Target, 4-diphosphocytidyl-2-C-methyl-D-erythritol kinase from Clostridium botulinum: MLSKAHAKINLSLDVIGKRKDGYHLLKMLMQTIDLYDLIEIKKIKKDIIIDCDREYIPKDRRNLAYKAATLFLDRYNIDSGVRINITKNIPVAAGLAGGSTDAATVLKIMRDIFEPDISNEELKEIALDIGADVPFCIEGGTALCEGIGEKITPIKNFKNHILVLVKPNFGLSTKDVYNNLKVEKIYIHPNTTKLIQSIEEDNLKSVARNMRNVLENVTLRKYKALNSIKSNFIELGALGSMMSGSGPSVFGLFDDMLKAQICYDNMREKYKEVFITRTI

Starting design, a 69-residue minibinder: DDLARLERELREVLRRQGLPASEEAIRAALAGKAGARLLFVVPNEKKNSVDVPIEKDGRQRVFELPLDR

Computed backbone of the complex, before any changes:
Amino acid sequence: MLSKAHAKINLSLDVIGKRKDGYHLLKMLMQTIDLYDLIEIKKIKKDIIIDCDREYIPKDRRNLAYKAATLFLDRYNIDSGVRINITKNIPVAAGLAGGSTDAATVLKIMRDIFEPDISNEELKEIALDIGADVPFCIEGGTALCEGIGEKITPIKNFKNHILVLVKPNFGLSTKDVYNNLKVEKIYIHPNTTKLIQSIEEDNLKSVARNMRNVLENVTLRKYKALNSIKSNFIELGALGSMMSGSGPSVFGLFDDMLKAQICYDNMREKYKEVFITRTI
Amino acid sequence: DDLARLERELREVLRRQGLPASEEAIRAALAGKAGARLLFVVPNEKKNSVDVPIEKDGRQRVFELPLDR
């Protein structure tokens, strides 16, 4: 059984507090995009076997797809194994939820193979045990995500909007970015209510102008190249540009495919991982 | 270059078959073109066309394909 594991971007990311246990309290808008891994699962007698077209991807417990399969087989007492083939197109450690969406897609395929009556809400319970972004990847589309990421409120889908995405040639630790964020020193926050209204009106220009990710306060200070990428997007005709998640991926929204193509061509002169894609 | 040739070949196949530039028709026309794949199809309502990002050999190019034929 073959399925697409779609990446996400953020249309906004706010941190509104910090719990005693160190987790950050979030208010973010997450959006599925049409950049995806391919996940194929076959039933086998026993064990969990990961095949991937990239050698640097772990094939053991460090892979969230492996963890997803383990938790599913254990939760439902399934006396079987699976072979999971991953064709990896989503940049790794990029703020795009590539591992999380692979895990979510594994859960969905395994439901269809073994337990077809399980709801997406029940899958989201398992998903949260894998990672904070995995529940959104079960939902997809456009959603307000709150709490530590687990409180998913679907909203009108902000689909079919063009973007160009750049992943510079380094990765970042999400944990390190959050550890360097001083919540009390966040002076400018996204207007989440305005953004939701703009999304519901399908107002691309308003969404692009009002996008804000407070994690840029940490990441852009440390990596000046990301500021250059954002400026280049605007100069090349993007309506707005933002870092996705903790970074380092940066995207620009476009209302003109020719401008997007020109932007793609210019960005490819400096970066190997550049994509024309869309919200879905 | 290879992408420009691919665009011309795709337009010619659709024209000869009298097919609109649907996702199905584009996928069929790309079948057997090694290293080429359709990414997605976006309507361009003002031009009565579709914008079609195609990937070939790690490079992406947007083709504009007319719907009127």
């Amino acid at each position: 059984m073959l399925s697409k594991a779609h990446a996400k971007i953020n249309l906004s990311l706010d941190v509104i507090g910090k719990r005693k246990d160190g987790y950050h309290l979030l208010k973010m808008l997450m959006q599925t995009i049409d950049l995806y891994d391919l996940i194929e699962i076959k039933k086998i007698k026993k064990d969990i076997i990961i095949d991937c077209d990239r050698e640097y991807i772990p094939k053991d417990r460090r892979n969230l797809a492996y963890k997803a399969a383990t938790l599913f087989l254990d939760r439902y007492n399934i006396d079987s194994g699976v072979r999971i083939n991953i064709t990896k197109n989503i940049p790794v450690a990029a703020g795009l939820a590539g591992g999380s969406t692979d895990a979510a897609t594994v859960l969905k395929i395994m439901r269809d193979i073994f337990e077809p009556d399980i709801s997406n809400e029940e899958l989201k319970e398992i998903a949260l045990d894998i990672g904070a972004d995995v529940p959104f990847c079960i939902e997809g589309g456009t959603a307000l995500c709150e709490g530590i990421g687990e409180k998913i409120t679907p909203i009108k889908n902000f689909k079919n909007h063009i973007l160009v995405l750049v992943k510079p040639n380094f990765g970042l630790s999400t944990k390190d970015v959050y550890n360097n964020l001083k919540v009390e020193k966040i002076y400018i926050h996204p207007n989440t209510t305005k953004l939701i209204q703009s999304i519901e009106e399908d107002n691309l220009k308003s969404v692009a102008r009002n996008m804000r990710n407070v994690l840029e306060n940490v990441t852009l200070r440390k990596y000046k190249a990301l500021n250059s990428i954002k400026s280049n997007f605007i100069e090349l005709g993007a309506l707005g540009s933002m870092m996705s998640g903790s970074g380092p991926s940066v995207f620009g929204l476009f209302d003109d495919m020719l401008k997007a193509q020109i932007c793609y061509d210019n960005m490819r002169e400096k970066y190997k991982e550049v994509f024309i894609t869309r919200t879905i | 270059d290879d992408l420009a040739r691919l665009e011309r070949e795709l337009r010619e196949v659709l024209r000869r078959q009298g097919l609109p530039a649907s996702e199905e028709a584009i996928r069929a026309a790309l079948a057997g073109k090694a290293g080429a794949r359709l990414l997605f199809v976006v309507p361009n309502e003002k031009k009565n066309s579709v914008d079609v990002p195609i990937e070939k050999d790690g490079r992406q190019r947007v083709f504009e394909l007319p719907l009127d034929r």

The site on the target combines a helix, running through Met257, Leu258, Gln261, Tyr264, Asp265 and Arg268, with strand residues including Tyr36, Asn160, Ile162 and Val274 to Arg278. The binder faces it with two strands and nearby loops. All structures and binding effects here are computed rather than measured. Each variant is built on the best design so far, the incumbent, and compared with it.

We begin with valine in place of Pro53, a residue in the binder's first strand that only grazes the target's Met257. The mutation leaves the binder's predicted hold as it was and is not kept. Valine makes just as little contact.

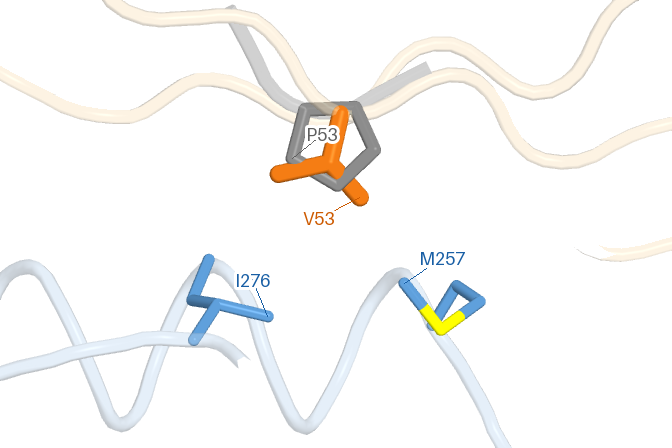
Valine in place of Pro53 near the target's Met257 and Ile276, with the old side chain gray, the new one orange and target residues blue. Dashes in these pictures mark polar contacts in a single prediction; the text follows the consensus of the predictions, so the two can differ.

On the same strand, tyrosine goes in place of Asp51, which rests against the target's Met257. Here the mutation raises predicted binding, and this variant becomes the incumbent. Tyrosine reaches both Met257 and Leu258, while the binder's Val62 settles against Gln261. An aromatic ring probably suits these greasy side chains better than a carboxylate, which is costly to pull out of water.

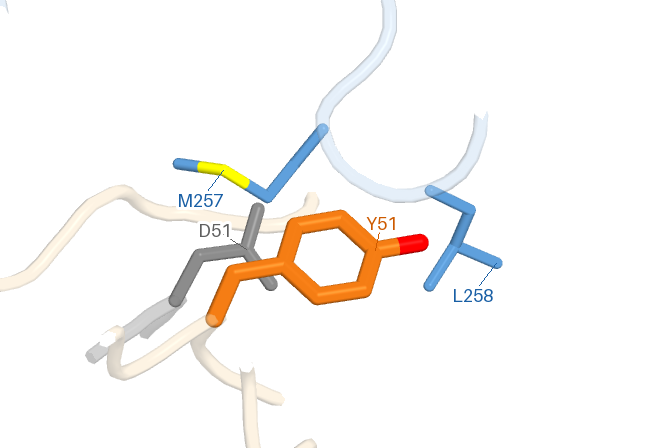
Tyrosine in place of Asp51, with the target's Met257 and Leu258.

Next is isoleucine in place of Val42, a binder loop residue that also leans on Met257. The computed result is parity, so valine stays. Isoleucine comes near the target's Asn160, Ile162, Met257 and Arg278, but seems to fit snugly against none of them.

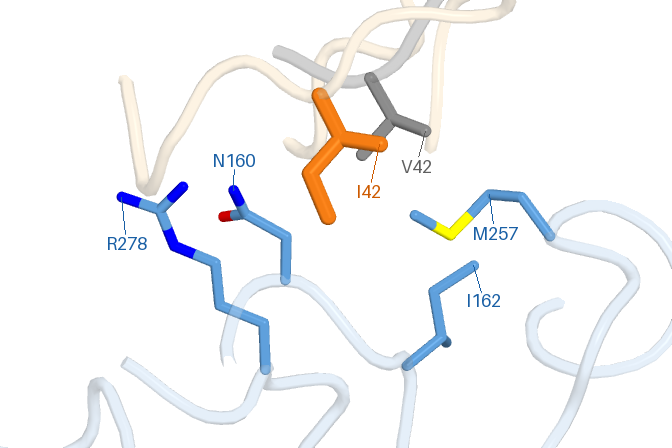
Isoleucine in place of Val42, with the target's Asn160, Ile162, Met257 and Arg278.

In the binder's second strand, one variant puts alanine in place of Arg59 and lysine in place of Arg61. Arg59 lies against the target's Arg268 despite their like charges, and Arg61 brushes Gln261. The modelled interface is likely worse than the incumbent's, and both mutations are dropped. Alanine only skims Tyr264 and Arg268, while lysine still brushes Gln261. Either mutation could be responsible.

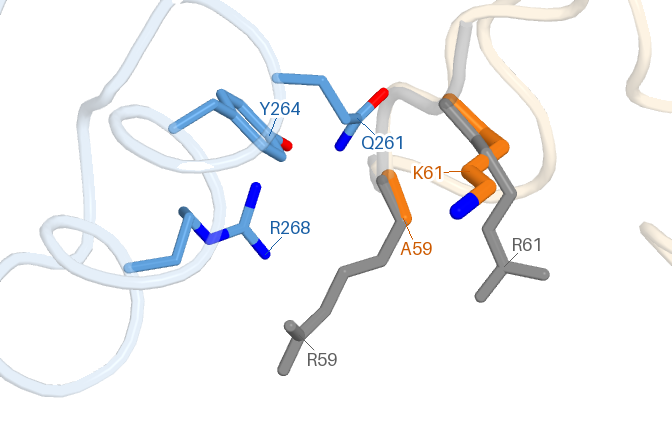
Alanine in place of Arg59 and lysine in place of Arg61, with the target's Gln261, Tyr264 and Arg268.

Serine in place of Arg59 changes just the binder residue beside Arg268. This mutation spares predicted affinity without improving it, and is set aside. Serine makes little contact, though the binder's Arg61 gains a salt bridge to the target's Asp265. Arg59 therefore looks dispensable, which casts suspicion on the lysine in the previous pair without proving the case.

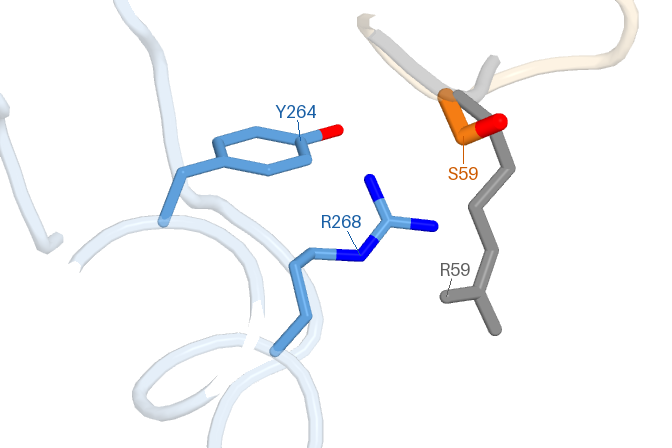
Serine in place of Arg59, with the target's Tyr264 and Arg268.

Then comes arginine in place of Gln60. This binder glutamine sits against the target's Tyr264, hydrogen bonds to it through the backbone, and makes another hydrogen bond to the backbone of Ile276. The predicted hold is looser, so glutamine stays. Arginine keeps all those contacts and adds a backbone hydrogen bond with Gln261, so the contacts do not explain the loss.

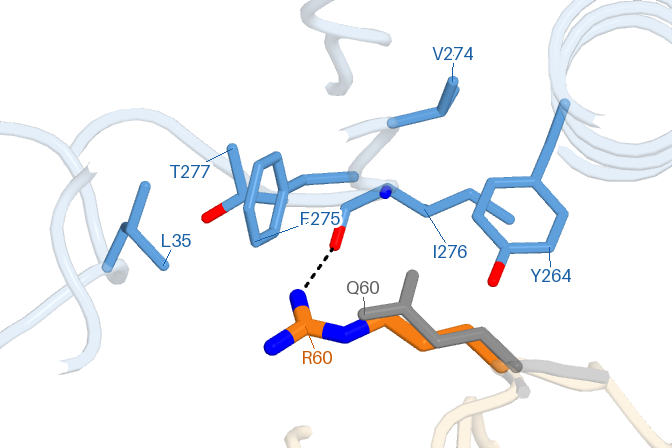
Arginine in place of Gln60, with target residues including Tyr264, Phe275 and Ile276.

Glutamate in place of Phe40 alters a binder loop residue nestled against the target's Met257, Thr277 and Arg278. Here the mutation lowers predicted binding sharply and is discarded. Glutamate forms a salt bridge with Arg278 but gives up Met257 and Thr277. An exposed charge pair is apparently a poor trade for the nonpolar surface the ring covers.

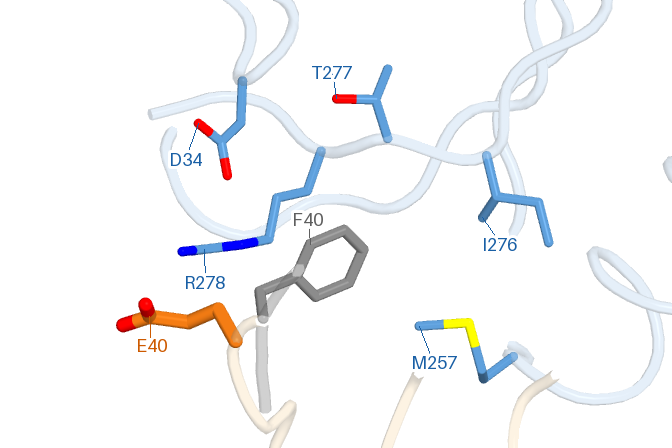
Glutamate in place of Phe40, with target residues including Met257, Thr277 and Arg278.

Another variant has phenylalanine in place of Arg37, a binder loop residue in faint contact with the target's Tyr36. The prediction is a loss relative to the incumbent, which stands. The new ring finds no lasting partner on the target. Losing such a faint contact hardly accounts for the result.

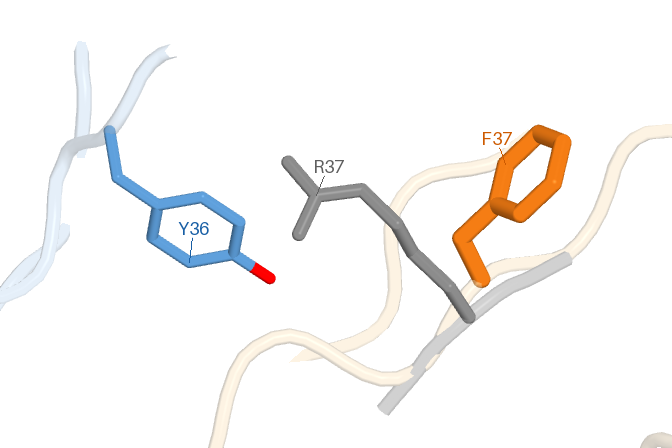
Phenylalanine in place of Arg37, with the target's Tyr36.

Tyrosine in place of Arg37 is then paired with tyrosine in place of Val62. Besides the arginine's brush with Tyr36, this involves a second-strand valine that fits against the target's Met257 and Gln261 and shares a backbone hydrogen bond with the latter. The modelled interface is likely far worse, and neither mutation is kept. No reliable bound arrangement emerges, so there are no new contacts to read. A ring may be too bulky at position 62, but the two effects cannot be separated.

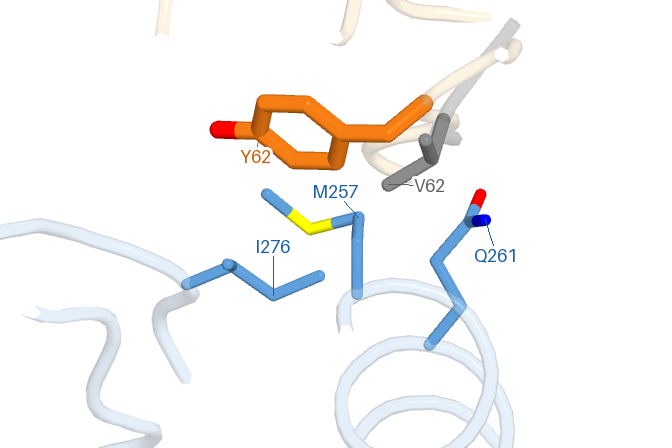
Tyrosine in place of Val62, with the target's Met257, Gln261 and Ile276.

Methionine in place of Val42 returns to the binder loop position beside Met257. The mutation boosts predicted affinity and joins Tyr51 in the incumbent. Methionine lies firmly against the target's Asn160, Ile162, Met257 and Arg278, the same residues isoleucine only approached. Its longer, flexible chain probably fills space that the short, branched side chains cannot reach.

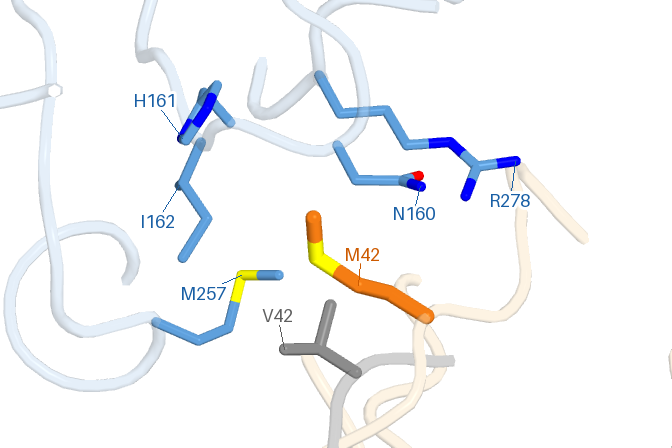
Methionine in place of Val42, with target residues including Asn160, Ile162, Met257 and Arg278.

Alanine in place of Lys33 trims a binder loop residue that makes no consistent contact with the target. The predicted hold is unchanged, and lysine remains. Alanine also stays clear of the target, and although the binder's Gln60 picks up contacts with Phe275 and Ile276, no benefit follows.

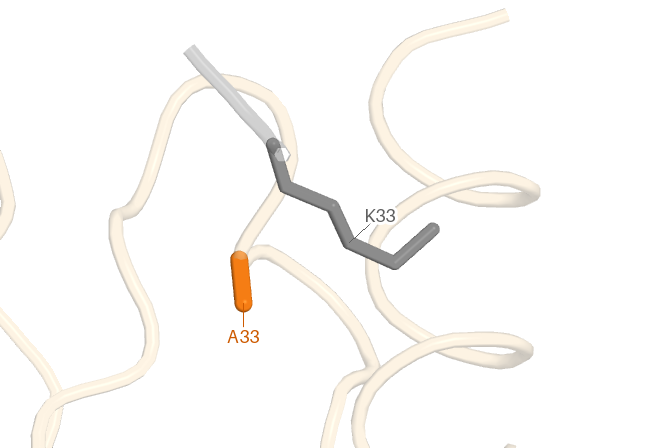
Alanine in place of Lys33, with the old binder laid onto the new pose and no target residue close enough to draw.

Arginine in place of Glu7, in the binder's first helix, arrives with alanine in place of Val50, in its first strand. Neither original residue engages the target. Here the pair raises predicted binding, and both are carried forward. The new residues do not engage it either, though the binder's Arg59 now meets Arg268, and Gln60 meets Phe275 and Ile276. The effect may be indirect, but those Gln60 contacts also appear in variants that do not improve. The cause is unclear, and neither mutation can take the credit alone.

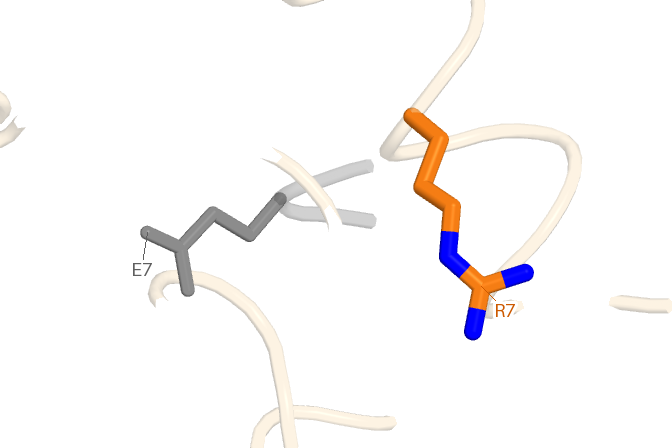
Arginine in place of Glu7, with the old binder laid onto the new pose and no target residue close enough to draw.

Glutamate in place of Phe40 is now combined with valine in place of Gln60. In the incumbent, the phenylalanine covers the target's Met257, Thr277 and Arg278, while the glutamine touches Tyr264, Phe275 and Ile276. The computed result is a large loss, and the pair is dropped. The binder shifts, leaving glutamate by the target's Lys4, Tyr36 and like-charged Asp34. Valine keeps Tyr264 and the backbone hydrogen bonds but loses Phe275 and Ile276. Glutamate is already very costly alone, so valine's share is unknown.

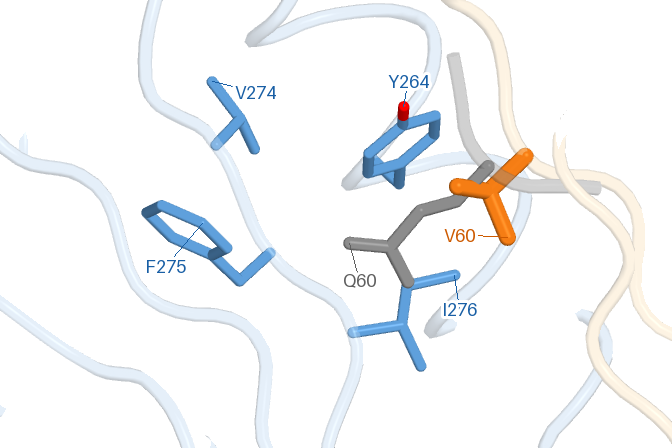
Valine in place of Gln60, with the target's Tyr264, Val274, Phe275 and Ile276.

Valine in place of Pro53 gets another run in the current incumbent, where the proline still only grazes Met257. This time the modelled interface is likely worse, so proline stays. Valine's own contact is again minimal, but the binder's Tyr51 loses Leu258, and its Gln60 and Val62 lose their backbone hydrogen bonds with Gln261. Since the mutation was neutral earlier, its effect seems to depend on the surrounding sequence, perhaps through how the strands sit.

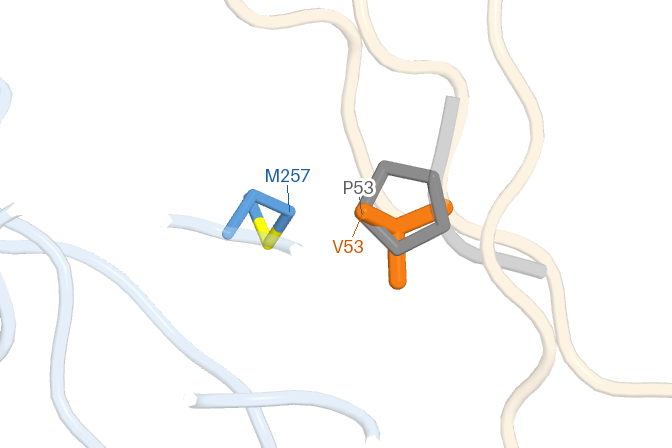
Valine in place of Pro53, with the target's Met257.

The best design overall carries Arg7, Met42, Ala50 and Tyr51. It is predicted to bind far better than the starting design, with a confidently modelled interface.

Its sequence: DDLARLRRELREVLRRQGLPASEEAIRAALAGKAGARLLFVMPNEKKNSAYVPIEKDGRQRVFELPLDR

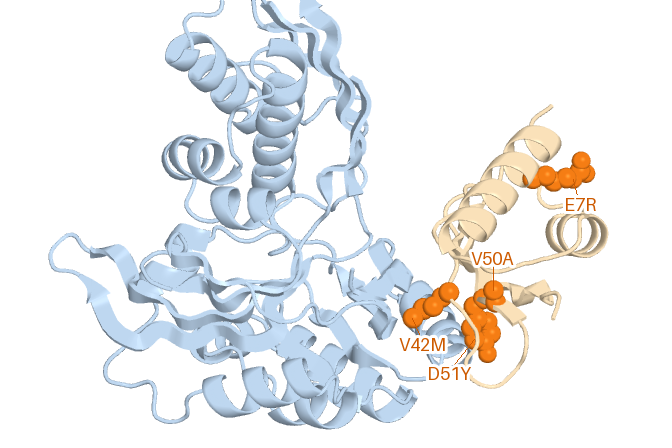
The final complex, with the target pale blue, the binder pale orange and side chains that differ from the start as orange spheres.

For this target, the predictions favor a nonpolar cluster around Met257. The binder supplies it with phenylalanine at position 40, a long, flexible methionine at 42 that reaches Ile162, tyrosine at 51 to take in Leu258, and a compact valine at 62. Beside that cluster, they favor keeping the binder's glutamine at 60, which contacts Tyr264, Phe275 and Ile276, and more tentatively its arginine at 61, which pairs with Asp265. Backbone hydrogen bonds with the target's Gln261, Tyr264, Arg268 and Arg278 complete the interface.

The predictions weigh most clearly against glutamate at binder position 40, even with a salt bridge on offer. They also disfavor arginine at 60, phenylalanine at 37, tyrosines at 37 and 62 together and, in the best design, valine at 53. Positions 33 and 59 look more forgiving, while Arg7 and Ala50 are favored as a pair for reasons the contacts leave open.